The nanobody in this example covers a largely helical surface of its target, an ABC transporter ATP-binding protein. Acidic and polar side chains lie there beside a small hydrophobic patch. All effects on binding are estimated from computed structures, and none has been tested by experiment.

Target sequence: MDYSQSTYWIGGKTGLGFLEAIEKLKEALKTEGFGVLCDVDVQTLLKSKLGLDTSPYQILGTCNPQLSHQALDFEHDLGVLLPCNFIVYQKDEEIWIKAIDPVKMLSVVENPALDPISAQVKKKIEGVFSRIP

Starting nanobody: QVQLVESGGGLVQAGGSLRLSCAASGSDFRRYAIGWYRQAPGKQRDFLAVIGTLGSTAYADSVKGRFTISRDNAKNTAYLQMNSLKVEDTAVYYCAAREVILGGENYWGQGTQVTVSS

A model of the two together, with the target as the first chain:
């Protein structure tokens, strides 16, 4: 997978098909201790709610329970920023997989006690991407 | 409001150990995450370790494996066990309390000096 990043996401382009990318992502998440808590099919939702034809777009809400428990123990309100979302989408003929950059996400709290956790989550997310072709 | 008093600082040779204490009063200790920070002269205050209200812990990379944070809610006290001390650990050590429900800024103790000699 071609790795890239922006101001708030990390991820890249994959050679996998859309559905294949979602299944591979779910397998990779599991190996790093992430569970998938929600799975939003945005294409289907927009068609059913608004009648719009849009490209495939999936949002996965993910959680590593051990790290989430620790983070909530330091900052109880952190749940307004959780879970850590991944997206899988098709744009033109390219398939992209991206995650929120947890260092950026947690930095809005301005609590240095979260820095070790955000770094660990980011390393695990990078491990997830390393398993995706 | 919570008040914090650090103790246990002092002079120690490199390779030695110290245990710092942070005694809390004036509020319900169980509502606070407790952190340890340090500040060397002319430097910014650095995060070292945190312990949550349910006992979760996290450490800065610079002290992981050498320092251990703990708390005793019955005594309204948190501790920092510092092992394998180095000259670069010389600083004023502060404990901090952050209320986990209301959030906001830390309440700070006045600090205790730790000096590590070679």
């Amino acid at each position: 997978m071609d790795y890239s990043q922006s101001t708030y996401w990390i991820g890249g382009k994959t050679g996998l098909g859309f559905l294949e990318a979602i299944e591979k992502l779910k397998e990779a998440l599991k190996t790093e201790g992430f569970g998938v808590l929600c799975d939003v099919d945005v294409q289907t939702l927009l068609k059913s709610k608004l009648g719009l034809d849009t490209s495939p777009y999936q949002i996965l809400g993910t959680c590593n329970p051990q790290l989430s428990h620790q983070a909530l123990d330091f900052e109880h309100d952190l749940g307004v920023l959780l879970p850590c979302n991944f997206i899988v989408y098709q744009k033109d003929e390219e398939i992209w997989i991206k995650a929120i950059d947890p260092v950026k996400m947690l930095s809005v709290v301005e609590n240095p006690a979260l820095d070790p956790i955000s770094a660990q989550v980011k390393k695990k997310i990078e491990g997830v991407f390393s398993r995706i072709p | 409001q919570v008040q914090l008093v650090e103790s246990g600082g002092g002079l120690v040779q490199a390779g030695g150990s110290l245990r710092l204490s942070c005694a809390a009063s004036g509020s319900d200790f169980r509502r606070y995450a407790i952190g340890w920070y340090r500040q060397a002269p002319g430097k910014q205050r650095d995060f070292l370790a945190v312990i949550g209200t349910l006992g979760s812990t996290a450490y800065a990379d610079s002290v992981k494996g050498r320092f251990t944070i703990s708390r005793d809610n019955a005594k309204n006290t948190a501790y920092l066990q510092m092992n394998s001390l180095k000259v670069e650990d010389t600083a004023v050590y502060y404990c901090a309390a952050r209320e986990v429900i209301l959030g906001g800024e830390n309440y700070w103790g006045q600090g205790t000096q730790v000096t590590v000699s070679s």

Residues are numbered sequentially along each chain, not by an antibody scheme. The binder's CDR2 loop lies against target Q70, D73 and F74, while its CDR3 reaches target E75, H76 and N111. Binder framework residues Y37 and F47 rest on target P112. Each mutant is compared with the parent sequence, meaning the best design so far.

## Mutant G52K

Binder G52, in CDR2, only grazes target D73 and F74. Replacing it with lysine is predicted to be very harmful, and the mutant has no reliable binding pose. Although lysine could in principle pair with the aspartate, the loop probably lies too close to the target to admit a long side chain.

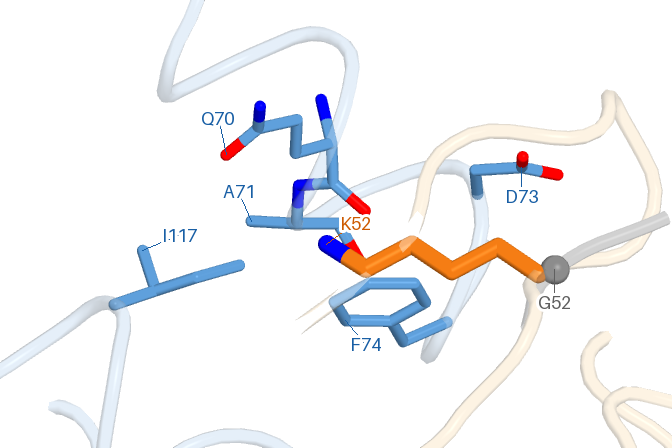
G52K, laid onto the parent's pose near target D73 and F74, with the old side chain in gray, the new one in orange and target residues in blue. Each close-up shows one of several predicted models, with close polar atoms joined by dashes; the text follows the consensus of the predictions, so the two can differ.

## Mutant T57E

Further along CDR2, T57 makes slight contact with target Q70 and F74. Glutamate here is predicted to be harmless but no better, so the parent stands. E57 still brushes F74, and its charge is presumably tolerated because the side chain is marginal to the interface.

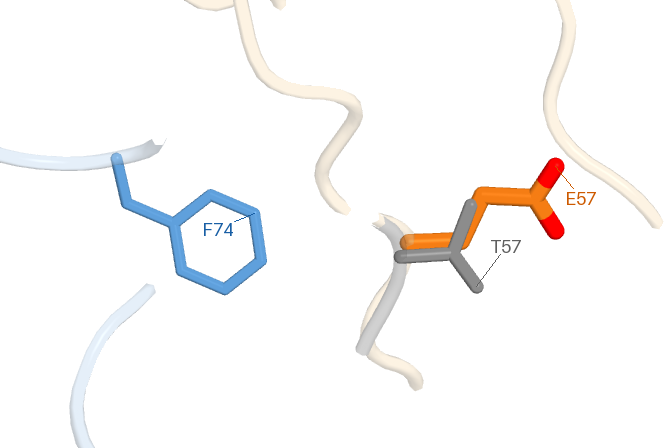
T57E with target F74.

## Mutant L54P

Binder L54 packs against target H69 and D73, and its backbone hydrogen-bonds to D73. With proline in its place, predicted affinity falls sharply. No dependable pose emerges. Proline lacks an amide hydrogen and restricts the backbone, either of which could disrupt the loop's hold on the aspartate.

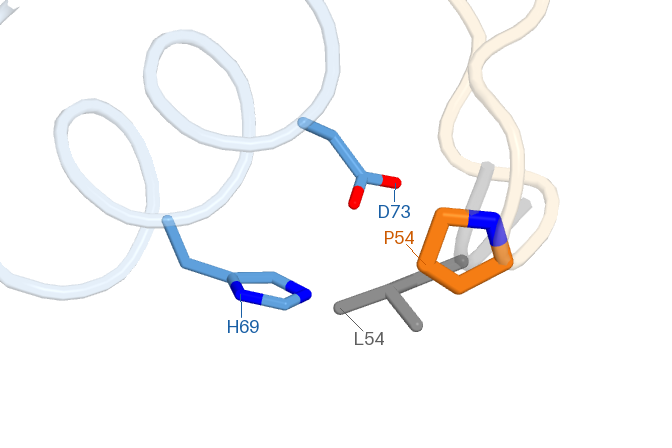
L54P with target H69 and D73.

## Mutant V100T

In CDR3, V100 forms a backbone-to-backbone hydrogen bond with target H76. Substituting threonine is expected to help, and this mutant becomes the parent sequence. The same bond persists, so the contacts do not explain the gain. Threonine keeps valine's branched shape, and its hydroxyl may better suit the polar surroundings.

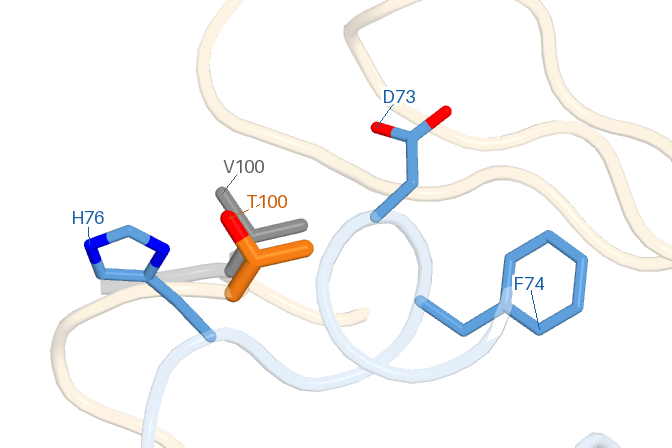
V100T with target D73, F74 and H76.

## Mutant L54F, G55D, A58K

Binder L54 and G55 hydrogen-bond to target D73 through their backbones, and A58 packs against target F74 and P116. When all three change, the modelled interface deteriorates severely, leaving no credible pose. D55 might repel D73, or the larger F54 and K58 might crowd the surface, but their effects cannot be separated.

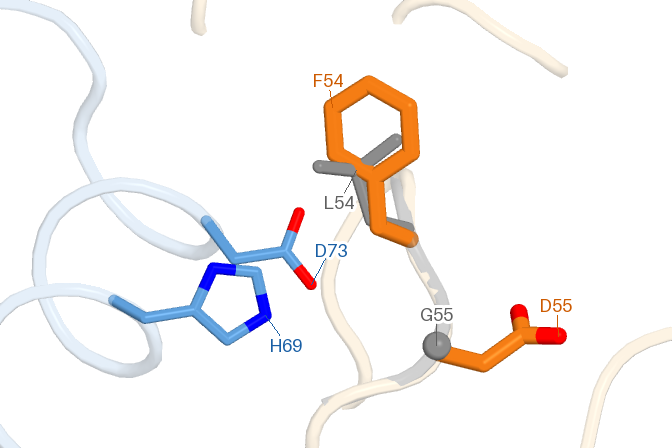
L54F and G55D, laid onto the parent's pose beside target H69 and D73.

## Mutant I51L

I51, in CDR2, has only a glancing contact with target F74. Exchanging it for leucine is expected to hurt, and the parent is retained. L51 makes no consistent contact with the target. So small a loss hardly accounts for the result, and isoleucine may instead support the loop's shape.

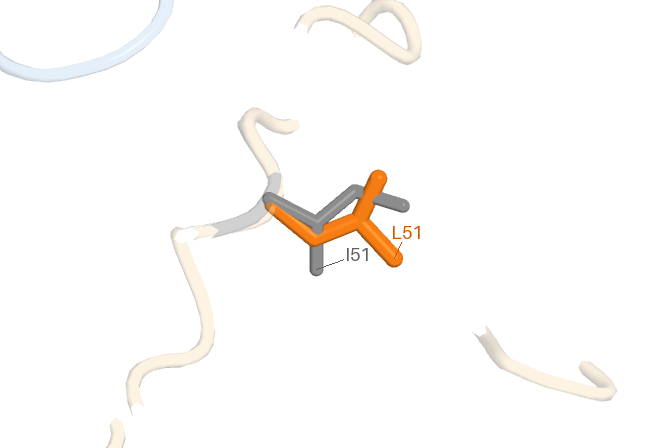
I51L, with no target residue near enough to be drawn.

## Mutant T53P, I101L, N106I

Binder T53 hydrogen-bonds to target D73 through its backbone and side chain, I101 packs against target H76, and N106 has no stable contact. Together these substitutions are predicted to diminish binding. P53 merely packs against D73, L101 still meets H76, and I106 makes no lasting contact. The lost hydrogen bonding may contribute, although no single substitution can be blamed.

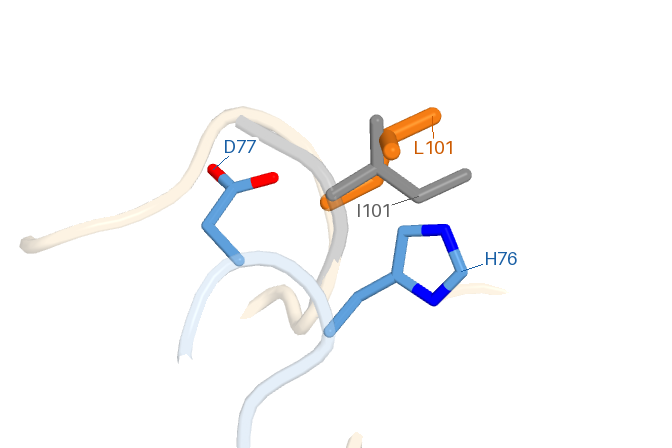
I101L with target H76 and D77.

## Mutant T100G

This substitution removes the side chain of T100, whose backbone bonds to target H76. Predicted affinity drops steeply. G100 loses that bond and only skims target D77, while neighboring I101 no longer packs against H76. A flexible glycine probably fails to hold CDR3 in the shape that valine and threonine support.

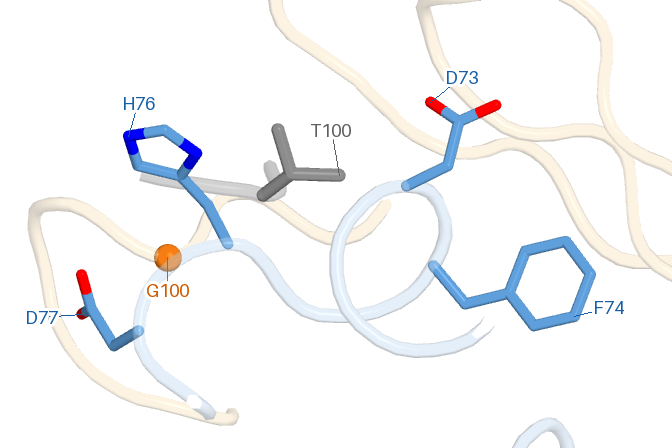
T100G with target D73, F74, H76 and D77.

## Mutant T53P, L54S, I101V

In the parent, T53 and L54 hydrogen-bond to target D73, L54 also packs against it, and I101 rests on target H76. The modelled interface improves with this combination, and all three substitutions are carried forward.

P53 packs against D73, and S54 bonds to it through both backbone and side chain. V101 retains the contact with H76. Elsewhere, binder T57 gains a backbone hydrogen bond to target Q70, and T100 packs against target F74. The serine hydroxyl may replace the one lost at position 53, which would explain why T53P fares differently here than alongside I101L and N106I. The credit nevertheless belongs to the set.

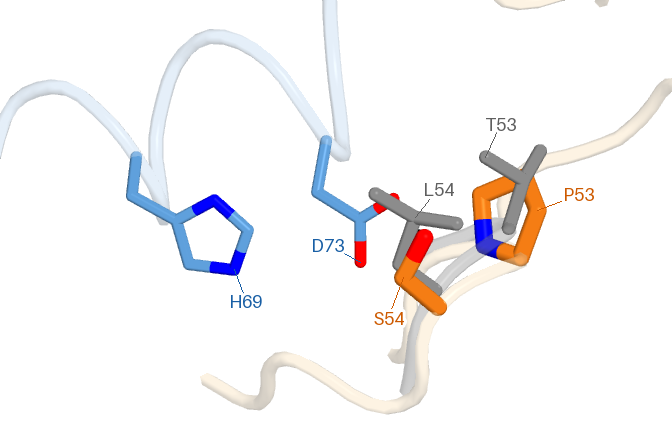
L54S and T53P with target H69 and D73.

## Mutant G55S

G55 contributes a backbone hydrogen bond to target D73. Serine leaves predicted affinity essentially unchanged and is not adopted. S55 makes the same bond, suggesting that the main chain does the work at this position.

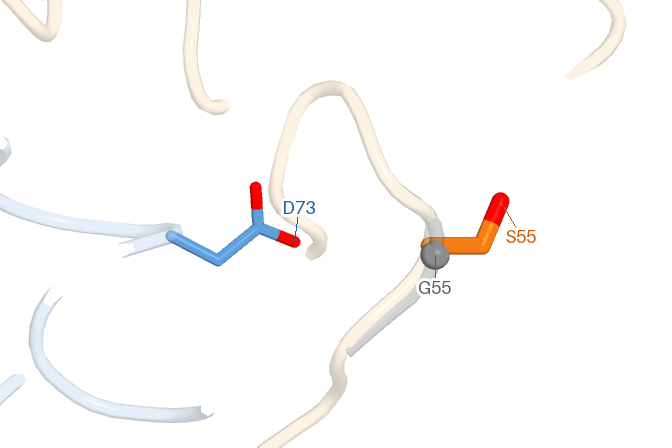
G55S with target D73.

## Mutant A58G

The methyl group of binder A58 sits against target F74 and P116. Its removal is predicted to be harmful. G58 loses P116 and scarcely reaches F74, so alanine probably fills a small hydrophobic space between the two rings.

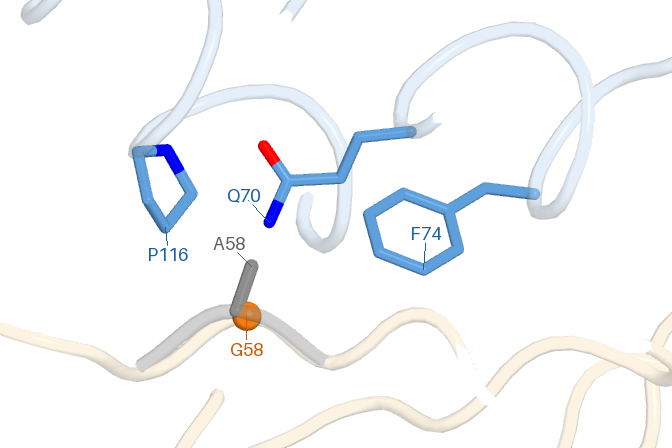
A58G with target Q70, F74 and P116.

## Mutant L102H

L102, in CDR3, has no persistent contact with the target. Histidine here is predicted to boost binding, and it enters the parent sequence. H102 forms a backbone hydrogen bond to target D77. A polar residue may settle beside this aspartate more readily than leucine does, bringing the main chain within reach.

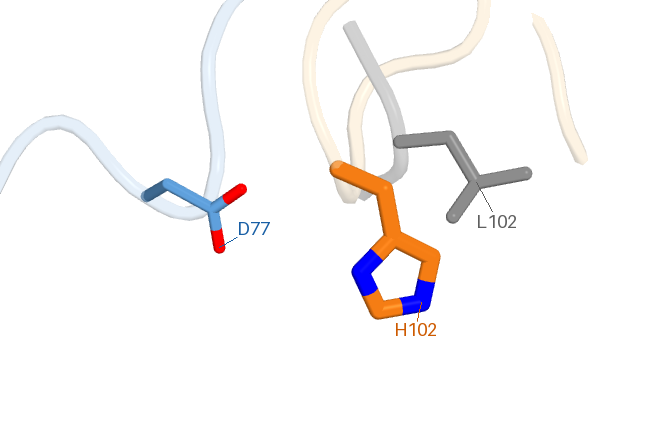
L102H with target D77.

## Mutant V50P

At the start of CDR2, V50 packs against target F74 and A113. Proline is expected to hurt binding. P50 keeps these contacts, but binder F47 loses target P116, and T57 loses its bond to target Q70. Proline likely distorts the strand and displaces nearby residues.

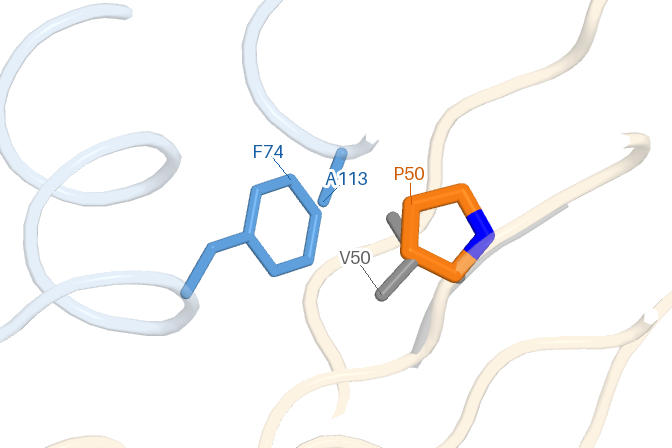
V50P with target F74 and A113.

## Mutant G55H

Histidine puts a ring on G55, whose backbone bonds to target D73. The change is predicted to be neutral, so glycine stays. H55 preserves the bond, as serine does, which suggests that a side chain here has room but little to gain.

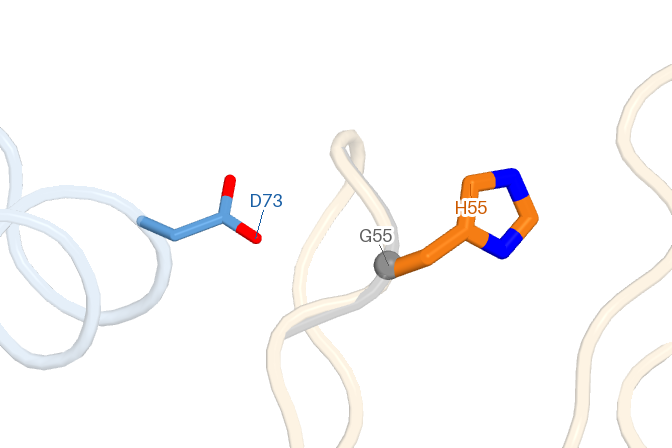
G55H with target D73.

## Mutant G52V, T57A, T100L

Binder G52 lies close to target D73 and F74, and the backbone of T57 bonds to target Q70. T100 packs against F74 and bonds to target H76. Changing all three is predicted to diminish binding greatly.

V52 now presses on D73 and F74, A57 loses the Q70 bond, and L100 keeps only the H76 bond. Binder P53 also loses its packing on D73, S54 its backbone bond to D73, and F47 its contact with target P116. Valine may wedge CDR2 away from the target, consistent with G52K, but this mutant does not isolate it.

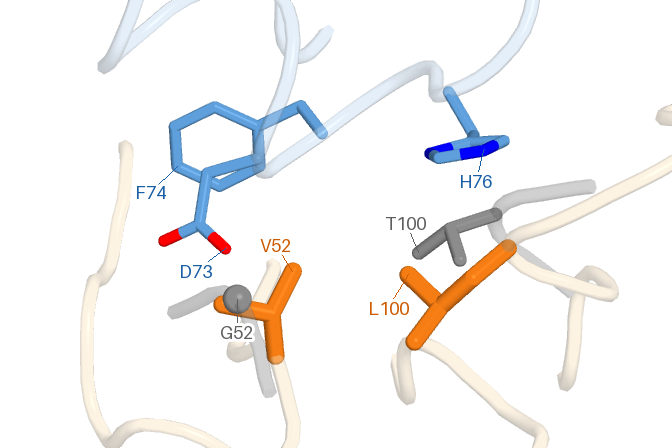
T100L and G52V with target D73, F74 and H76.

## What the target wants from a binder

The best design carries T53P, L54S, V100T, I101V and L102H. It is predicted to bind far better than the starting nanobody, with a confidently modelled interface.

Final sequence: QVQLVESGGGLVQAGGSLRLSCAASGSDFRRYAIGWYRQAPGKQRDFLAVIGPSGSTAYADSVKGRFTISRDNAKNTAYLQMNSLKVEDTAVYYCAARETVHGGENYWGQGTQVTVSS

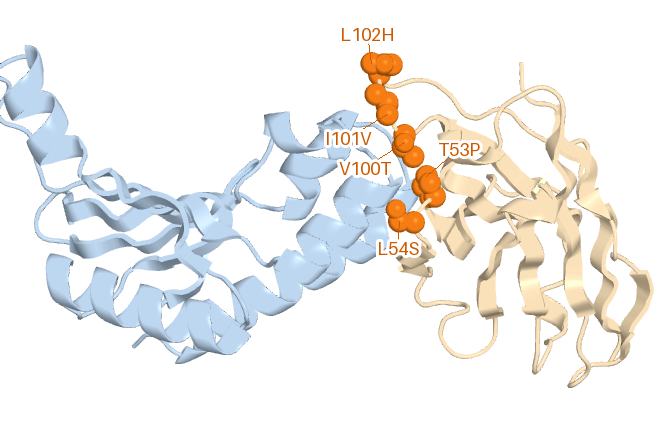
The final complex, with the target in pale blue, the binder in pale orange and the side chains that differ from the start as orange spheres.

The predictions favor a compact CDR2 that surrounds target D73 with hydrogen-bond donors: the backbone of binder residues 54 to 56 and the serine hydroxyls at 54 and 56. Proline at 53 is favored in the company of S54 and V101. Position 52 is best left as glycine and 51 as isoleucine, whereas 55 also accepts serine or histidine.

The hydrophobic patch of target F74, P112, A113 and P116 is covered by binder Y37, F47, V50 and A58, with aromatic rings at the first two positions and small nonpolar groups at the others. In CDR3, R98 forms a salt bridge with target E75, though it is never varied here. The models favor branched, polar threonine at 100 and a nonpolar residue at 101 against target H76, followed by histidine at 102 beside target D77.

The predictions argue against bulk at 52, proline at 50 or 54, glycine at 58 or 100, and the combination of F54, D55 and K58.